Engineer: One face of this bacterial RelE/StbE replicon stabilization toxin mixes hydrophobic side chains from a strand and nearby helices with charges of both signs. How does a nanobody cover the greasy part without stranding a charge?

Target sequence: MSYELAFLDEALKEWRKLDSTMRDQFKAKLAERLENPNIPSARLHGAKERYKIKLRSAGYRLVYEVRDLELLVLVVAVGKRERNEIYKTAARRKAD

Starting nanobody: EVQLVESGGGLVQAGGSLRLSCVASGIGNVPYPMAWYRQPPGNERDWVATIIGRITNYADSVKGRFTVSRDNAKNTLYLQMNSLEPEDTATYYCWDELDQIWGQGTLVTVSS

Computed backbone of the complex, before any changes:
Amino acid sequence: MSYELAFLDEALKEWRKLDSTMRDQFKAKLAERLENPNIPSARLHGAKERYKIKLRSAGYRLVYEVRDLELLVLVVAVGKRERNEIYKTAARRKAD
Amino acid sequence: EVQLVESGGGLVQAGGSLRLSCVASGIGNVPYPMAWYRQPPGNERDWVATIIGRITNYADSVKGRFTVSRDNAKNTLYLQMNSLEPEDTATYYCWDELDQIWGQGTLVTVSS
Repeated sequence: MSYELAFLDEALKEWRKLDSTMRDQFKAKLAERLENPNIPSARLHGAKERYKIKLRSAGYRLVYEVRDLELLVLVVAVGKRERNEIYKTAARRKAD
Repeated sequence: EVQLVESGGGLVQAGGSLRLSCVASGIGNVPYPMAWYRQPPGNERDWVATIIGRITNYADSVKGRFTVSRDNAKNTLYLQMNSLEPEDTATYYCWDELDQIWGQGTLVTVSS
């Protein structure tokens, strides 16, 4: 079962700021997640249906929301993990 | 390396139809956010349509006449253009949002 990928406008702006190496690494991870996006170990504490992708060496994070009824993975935030600001930013963003 | 190649442009009479294609290579199996832009002669590149997943959006000037679609099995983005007007004359480009790259463009000329 394959999910489709979409971005919140703010997340797409953050995506545009990544260099090509970061984009390639996130693309590879997203391709895996689109086949099985509800990974318990990646789930954000206190947030249903939101998950993270980490780029180990770079300290970058991507937060996405899964909408099982629409078969959709919605990217909510992308950025560095400096002092957990990315997770606070994602928590303030509502999807629709 | 991702590459985008547009095709299907040409000369068409007003009221006619064309279907443009944009074939992507090197993108893998991820359905990407993609868009069509156009650049009228002597003008800036203007947004035409976007497809993200199954969600499509259109510029007001083309809404109801143009349809964006994609075939993920062929890695191809389409733009169906109906009821063409001379103001639609432009070089049409596809845009890959994930990779931040443009295609080379395909020229559409609509004659009155």

Analyst: We can compare variants, each built on the running best. Every structure and every verdict on binding here is computed, not measured. Numbering is sequential along each chain, with no antibody scheme.

Engineer: What does N29F/V30I/Y32F do in CDR1?

Analyst: Computed binding goes up, and this becomes the running best. Val30 lay against target Ala31 and Leu34, whereas Ile30 meets Lys27 and Ala31. The ring at 32 moves from target Lys27 to Leu5, a plausible partner once the hydroxyl is gone. Binder Gly28 gains a backbone hydrogen bond to target Lys27, Leu98 loses its packing there, and position 29 makes no lasting contact either way. No single substitution can take the credit.

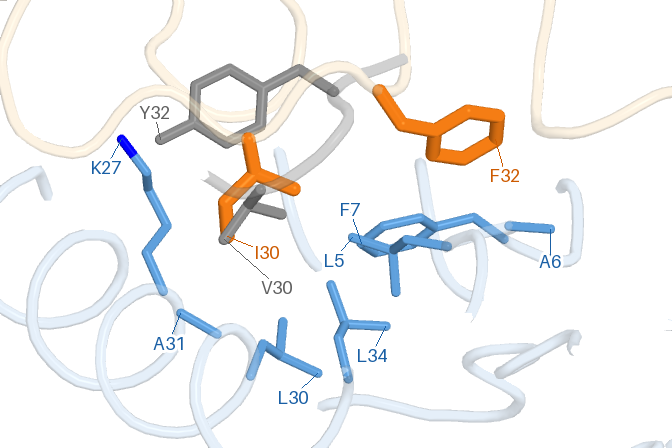
V30I and Y32F near target Leu5, Lys27 and Ala31, with old side chains gray, new ones orange and target residues blue. Dashes in these pictures mark polar contacts in a single prediction; the text goes by what most predictions agree on, which may be fewer bonds.

Engineer: And F32Y/E97D/D99R?

Analyst: Computed binding goes down sharply, leaving no reliable pose. In the running best, CDR3 forms salt bridges from Glu97 to target Arg16 and from Asp99 to target Lys27. Shortening one acid and reversing the other's charge could undo both, while Tyr32 returns a hydroxyl to a hydrophobic area.

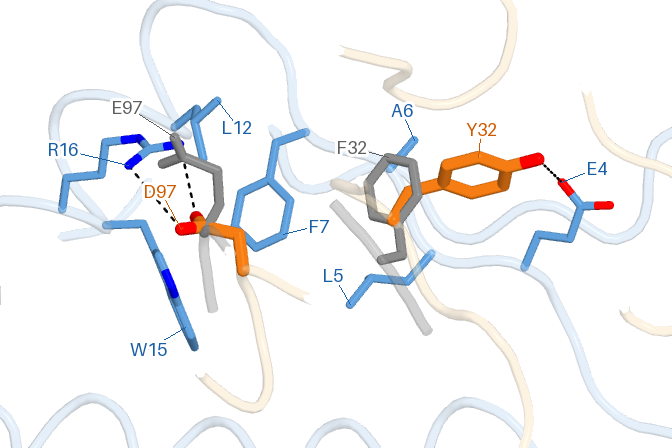
F32Y and E97D with target Leu5, Phe7, Leu12 and Arg16.

Engineer: What about I30F/D99S?

Analyst: It lowers computed binding, and the placement is uncertain. A rigid ring may fit poorly where Ile30 meets target Lys27 and Ala31, and serine cannot replace Asp99's charge.

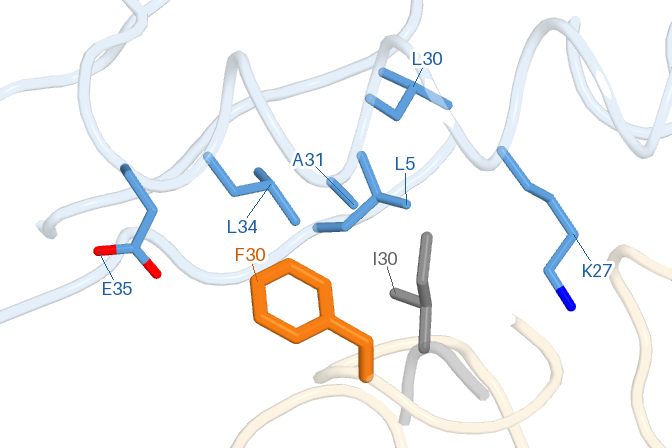
I30F beside target Lys27, Ala31 and Leu34.

Engineer: How does G53M/Q100R fare?

Analyst: Computed binding stays about level, so neither is kept. In CDR2, Gly53 only grazed target Leu5, while Met53 rests on Glu4 and Leu72. In CDR3, Gln100 lay against target Arg23, and Arg100 reaches both Arg23 and Arg16. Repulsion between those positive charges may offset the added packing.

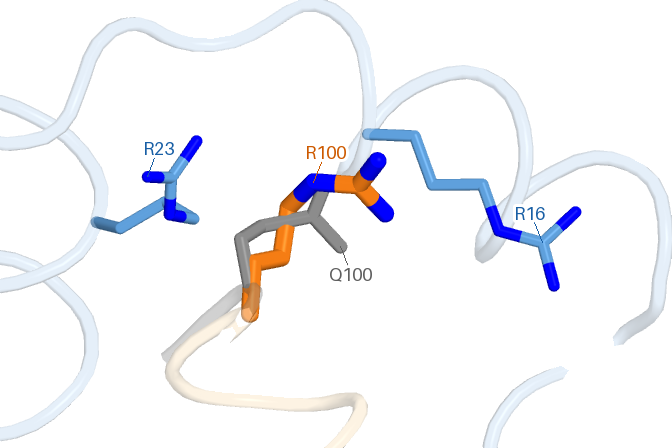
Q100R with target Arg16 and Arg23.

Engineer: And G53N alone?

Analyst: There is no real change in computed binding, and it is set aside. Asn53 merely brushes target Glu4, Leu5, Ala6 and Leu72. This position seems to have room for a side chain without much to gain from one.

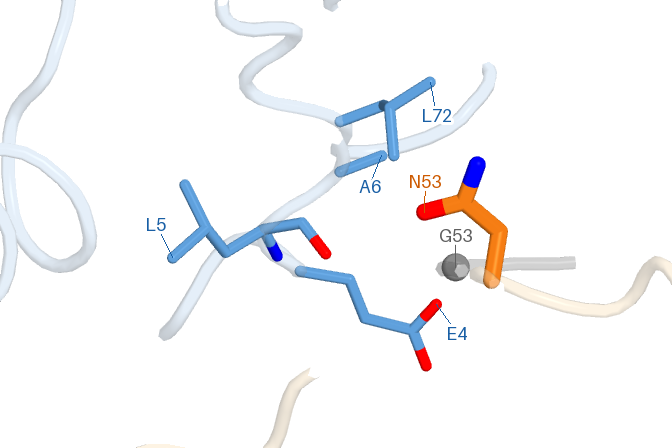
G53N near target Glu4, Leu5, Ala6 and Leu72.

Engineer: What happens with G28W?

Analyst: Computed binding goes down, with no dependable pose. Gly28 bonded to target Lys27 through its backbone, and the bulky indole may disturb that part of CDR1.

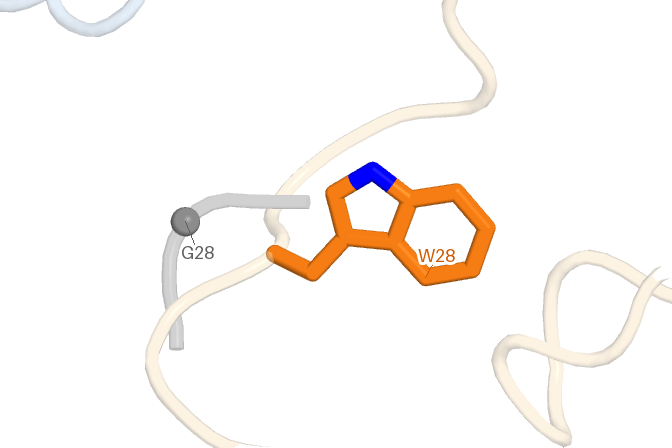
G28W, with no target residue near enough to be drawn.

Engineer: What of L98Y/D99F in CDR3?

Analyst: Down goes computed binding, a long way, and the complex is poorly defined. Leu98 nestled among target Leu5, Phe7 and Trp15, with a backbone hydrogen bond to Trp15. Tyrosine may be too large for that spot, and Phe99 has no charge to pair with target Lys27.

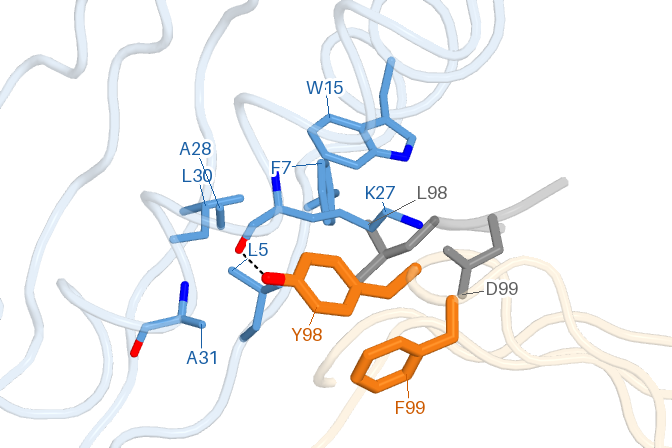
L98Y and D99F with target Leu5, Phe7, Trp15 and Lys27.

Engineer: And I30L/L98A/D99I?

Analyst: The drop in computed binding is large, and no trustworthy pose emerges. Ala98 would leave leucine's hydrophobic niche underfilled, Ile99 cannot form a salt bridge, and Leu30 shifts the branching beside target Ala31. Their shares cannot be separated.

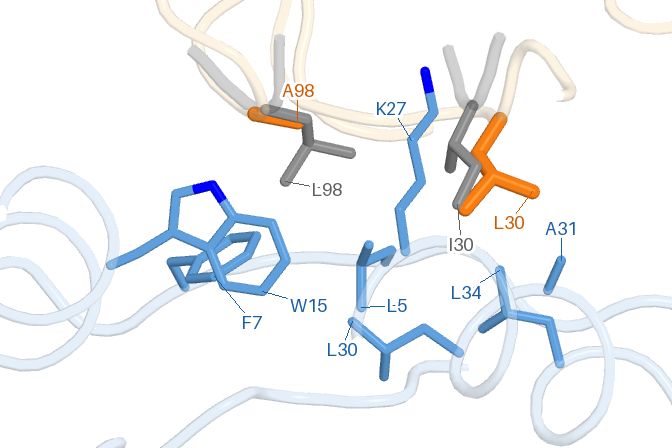
L98A and I30L with target Phe7, Trp15 and Ala31.

Engineer: How about I30D/R54N?

Analyst: Computed binding falls steeply, with the pose in doubt. Asp30 would put a carboxylate where isoleucine covered target Ala31, probably at a cost in shed water. In CDR2, Arg54 hydrogen-bonded to the backbone of target Glu70, which the shorter asparagine may not reach.

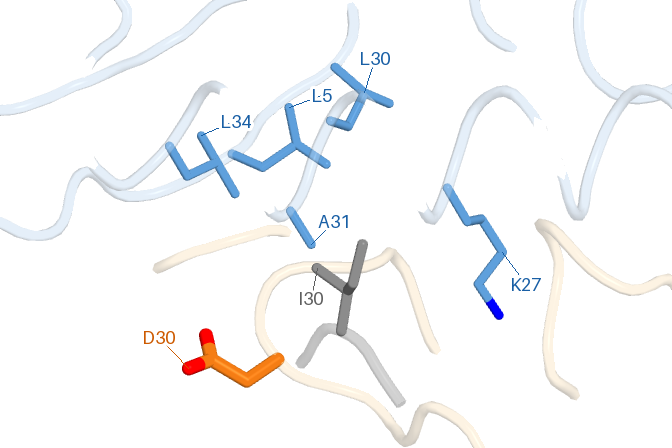
I30D near target Lys27, Leu30, Ala31 and Leu34.

Engineer: Where does I52L/E97W/D99E land?

Analyst: Computed binding ends up far lower, and the arrangement is unreliable. Ile52 in CDR2 touched target Ala6, and leucine reshapes that contact. Trp97 gives up the charge facing target Arg16. Glu99 stays acidic but is longer, so it might miss target Lys27 or approach the like-charged Asp24.

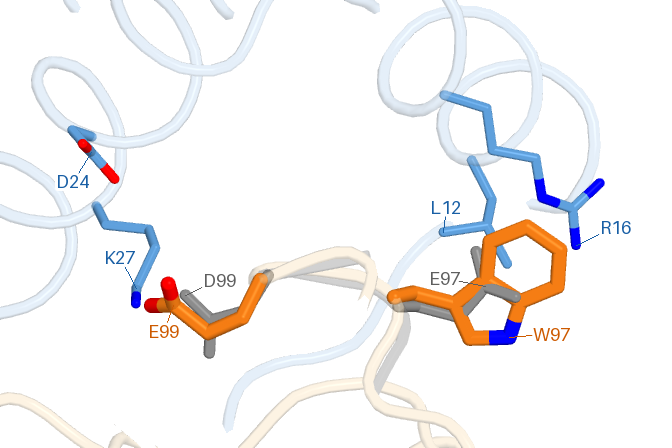
E97W and D99E laid onto the earlier design's pose, with target Leu12, Arg16, Asp24 and Lys27.

Engineer: And R54N/E97M?

Analyst: Computed binding goes down, without a settled pose. Methionine could mimic Glu97's packing on target Leu12, but not its salt bridge to Arg16. Arg54's hydrogen bond is also at stake, so either substitution could be responsible.

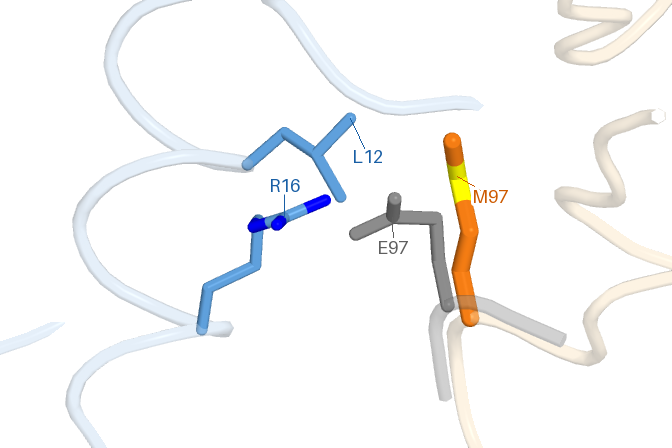
E97M beside target Leu12 and Arg16.

Engineer: What comes of G53R/L98N?

Analyst: A large fall in computed binding, with no credible placement. Asn98 would bring a polar amide among target Leu5, Phe7 and Trp15. I suspect that more than Arg53, since binder position 53 accepts other side chains, although arginine is untested there alone.

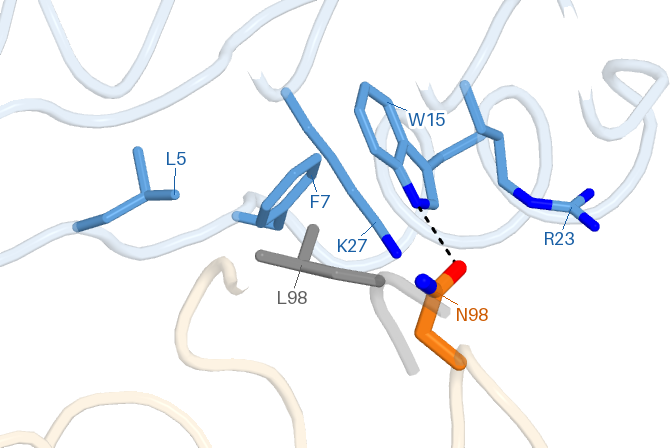
L98N with target Leu5, Phe7 and Trp15.

Engineer: What about L98E/Q100W?

Analyst: Computed binding plunges, and the pose is unresolved. Glu98 would bury a charge in leucine's nonpolar niche, which is usually costly. Trp100 also adds bulk where glutamine met target Arg23.

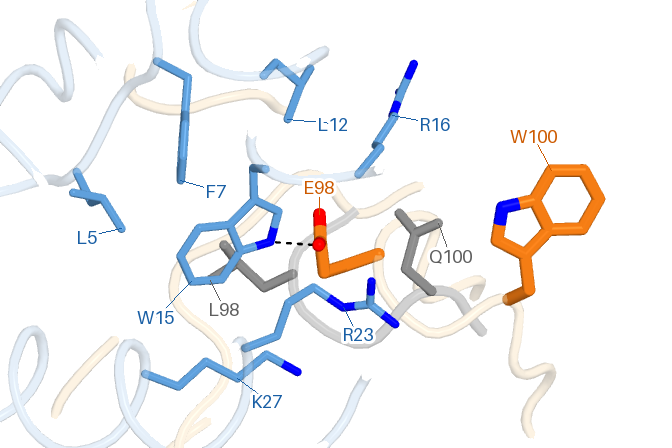
L98E and Q100W with target Phe7, Trp15, Arg16 and Arg23.

Engineer: And F32M/Q100D?

Analyst: This pair takes computed binding down and leaves the geometry uncertain. Met32 replaces a flat ring on target Leu5 with a flexible chain. Asp100 might be expected to attract target Arg23, but any such benefit fails to carry the pair.

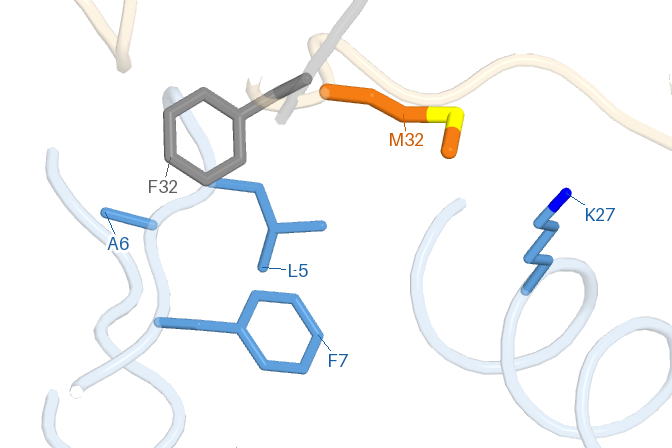
F32M near target Leu5, Ala6, Phe7 and Lys27.

Engineer: How does G28L/I52K do?

Analyst: Computed binding goes up, making this the running best. Leu28 keeps glycine's backbone hydrogen bond to target Lys27 and adds packing along the target helix at Lys27, Ala28 and Ala31. Lys52 gives up isoleucine's contact with target Ala6 and finds no stable partner. Binder Leu98 regains target Lys27, while binder Pro33 leaves target Phe7. Leu28 is the likelier contributor, perhaps fitting where tryptophan is too bulky, but it is not isolated.

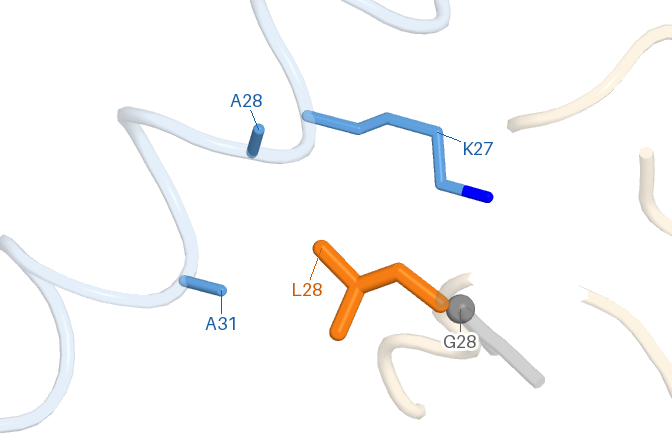
G28L with target Lys27, Ala28 and Ala31.

Engineer: What does P33Q do in CDR1?

Analyst: It sends computed binding up strongly and becomes the running best. Pro33 had no persistent contact, and Gln33 only skims target Leu12, so its own contacts don't explain the gain. Binder Phe32 picks up target Ala6 and now lies against Ala6, Phe7 and Leu12, while Leu28 slips off target Ala31. Removing proline's backbone constraint may let the loop settle better.

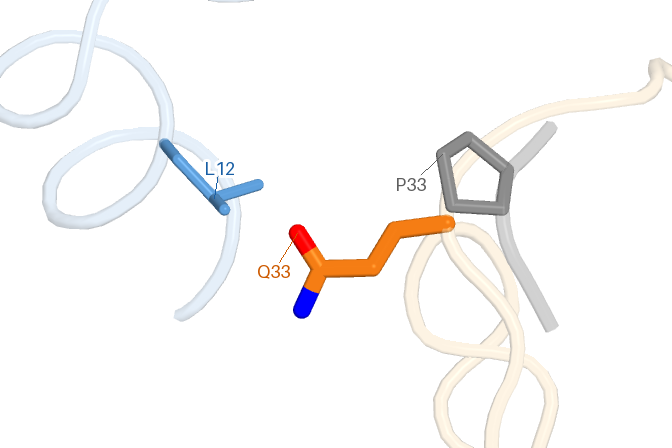
P33Q near target Leu12.

Engineer: And F32Y/D99G?

Analyst: Computed binding goes down. Tyr32 retains phenylalanine's contacts with target Ala6, Phe7 and Leu12, but Gly99 loses the salt bridge and is left just grazing target Arg23 and Lys27. That points to Asp99 being worth keeping despite nearby target Asp24, though the added hydroxyl may cost something too.

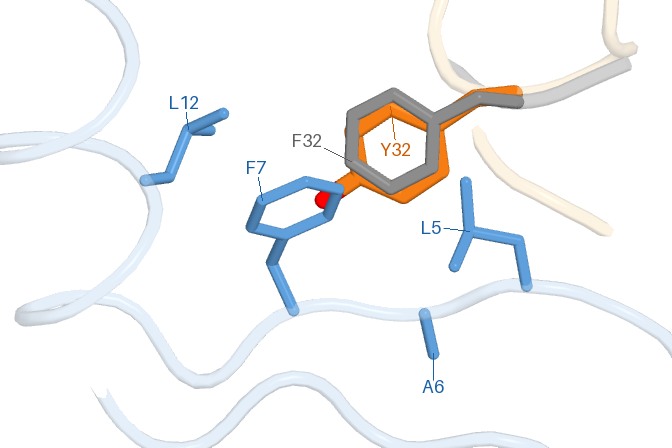
F32Y with target Leu5, Ala6, Phe7 and Leu12.

Engineer: What about P31R/F32L/L98P?

Analyst: Computed binding goes down heavily, and the pose shifts. Pro98 touches target Leu12 instead of Leu5, Phe7, Trp15 and Lys27, and the backbone hydrogen bond to Trp15 disappears. Leu32 meets target Leu5 in place of the ring's broader patch. Arg31, like the proline before it, makes only glancing contact. Binder Leu28 also loses its hydrogen bond to target Lys27, and new packing by binder Ile27 and Phe29 apparently cannot compensate.

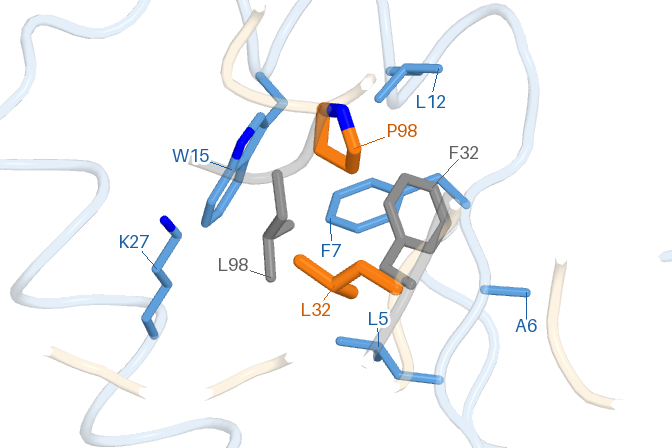
L98P and F32L with target Leu5, Phe7, Leu12 and Trp15.

Engineer: Which design is best overall?

Analyst: The one carrying G28L/N29F/V30I/Y32F/P33Q/I52K. Its computed binding is far above the start, and its interface is confidently predicted.

Final nanobody: EVQLVESGGGLVQAGGSLRLSCVASGILFIPFQMAWYRQPPGNERDWVATIKGRITNYADSVKGRFTVSRDNAKNTLYLQMNSLEPEDTATYYCWDELDQIWGQGTLVTVSS

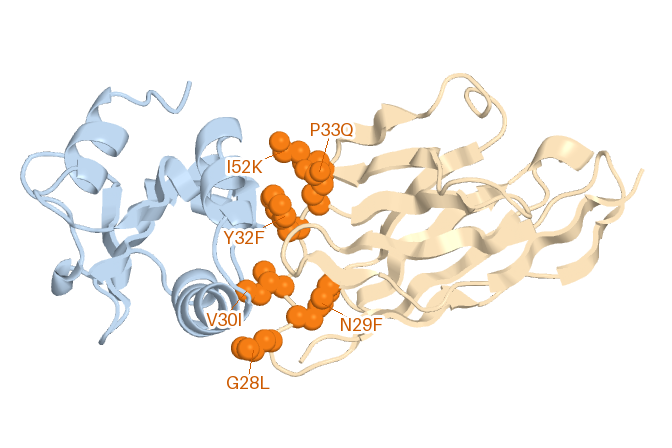
The final complex, with the target pale blue, the binder pale orange and side chains that differ from the start as orange spheres.

Engineer: So what does this target want from a binder?

Analyst: The predictions favor a hydrophobic CDR1 beside a CDR3 that sets leucine between acids. In CDR1, Leu28 lies along the target helix and bonds to Lys27 through its backbone, Ile30 covers target Leu5, Lys27, Ala31 and Leu34, and Phe32 sits on target Ala6, Phe7 and Leu12. Glutamine is preferred to proline at 33, the only gain tied to a single substitution.

In CDR3, Leu98 fills the niche at target Leu5, Phe7 and Trp15, Glu97 and Asp99 pair with target Arg16 and Lys27, and neutral Gln100 rests on target Arg23. Every variant altering binder position 97, 98 or 99 lowers computed binding, though each includes more than one substitution.

The predictions argue against tryptophan at binder position 28 and, less directly, against charge at 30 or 98, resizing Leu98, losing the ring at 32 or giving up either acid. Extra contact at 53 appears to offer little.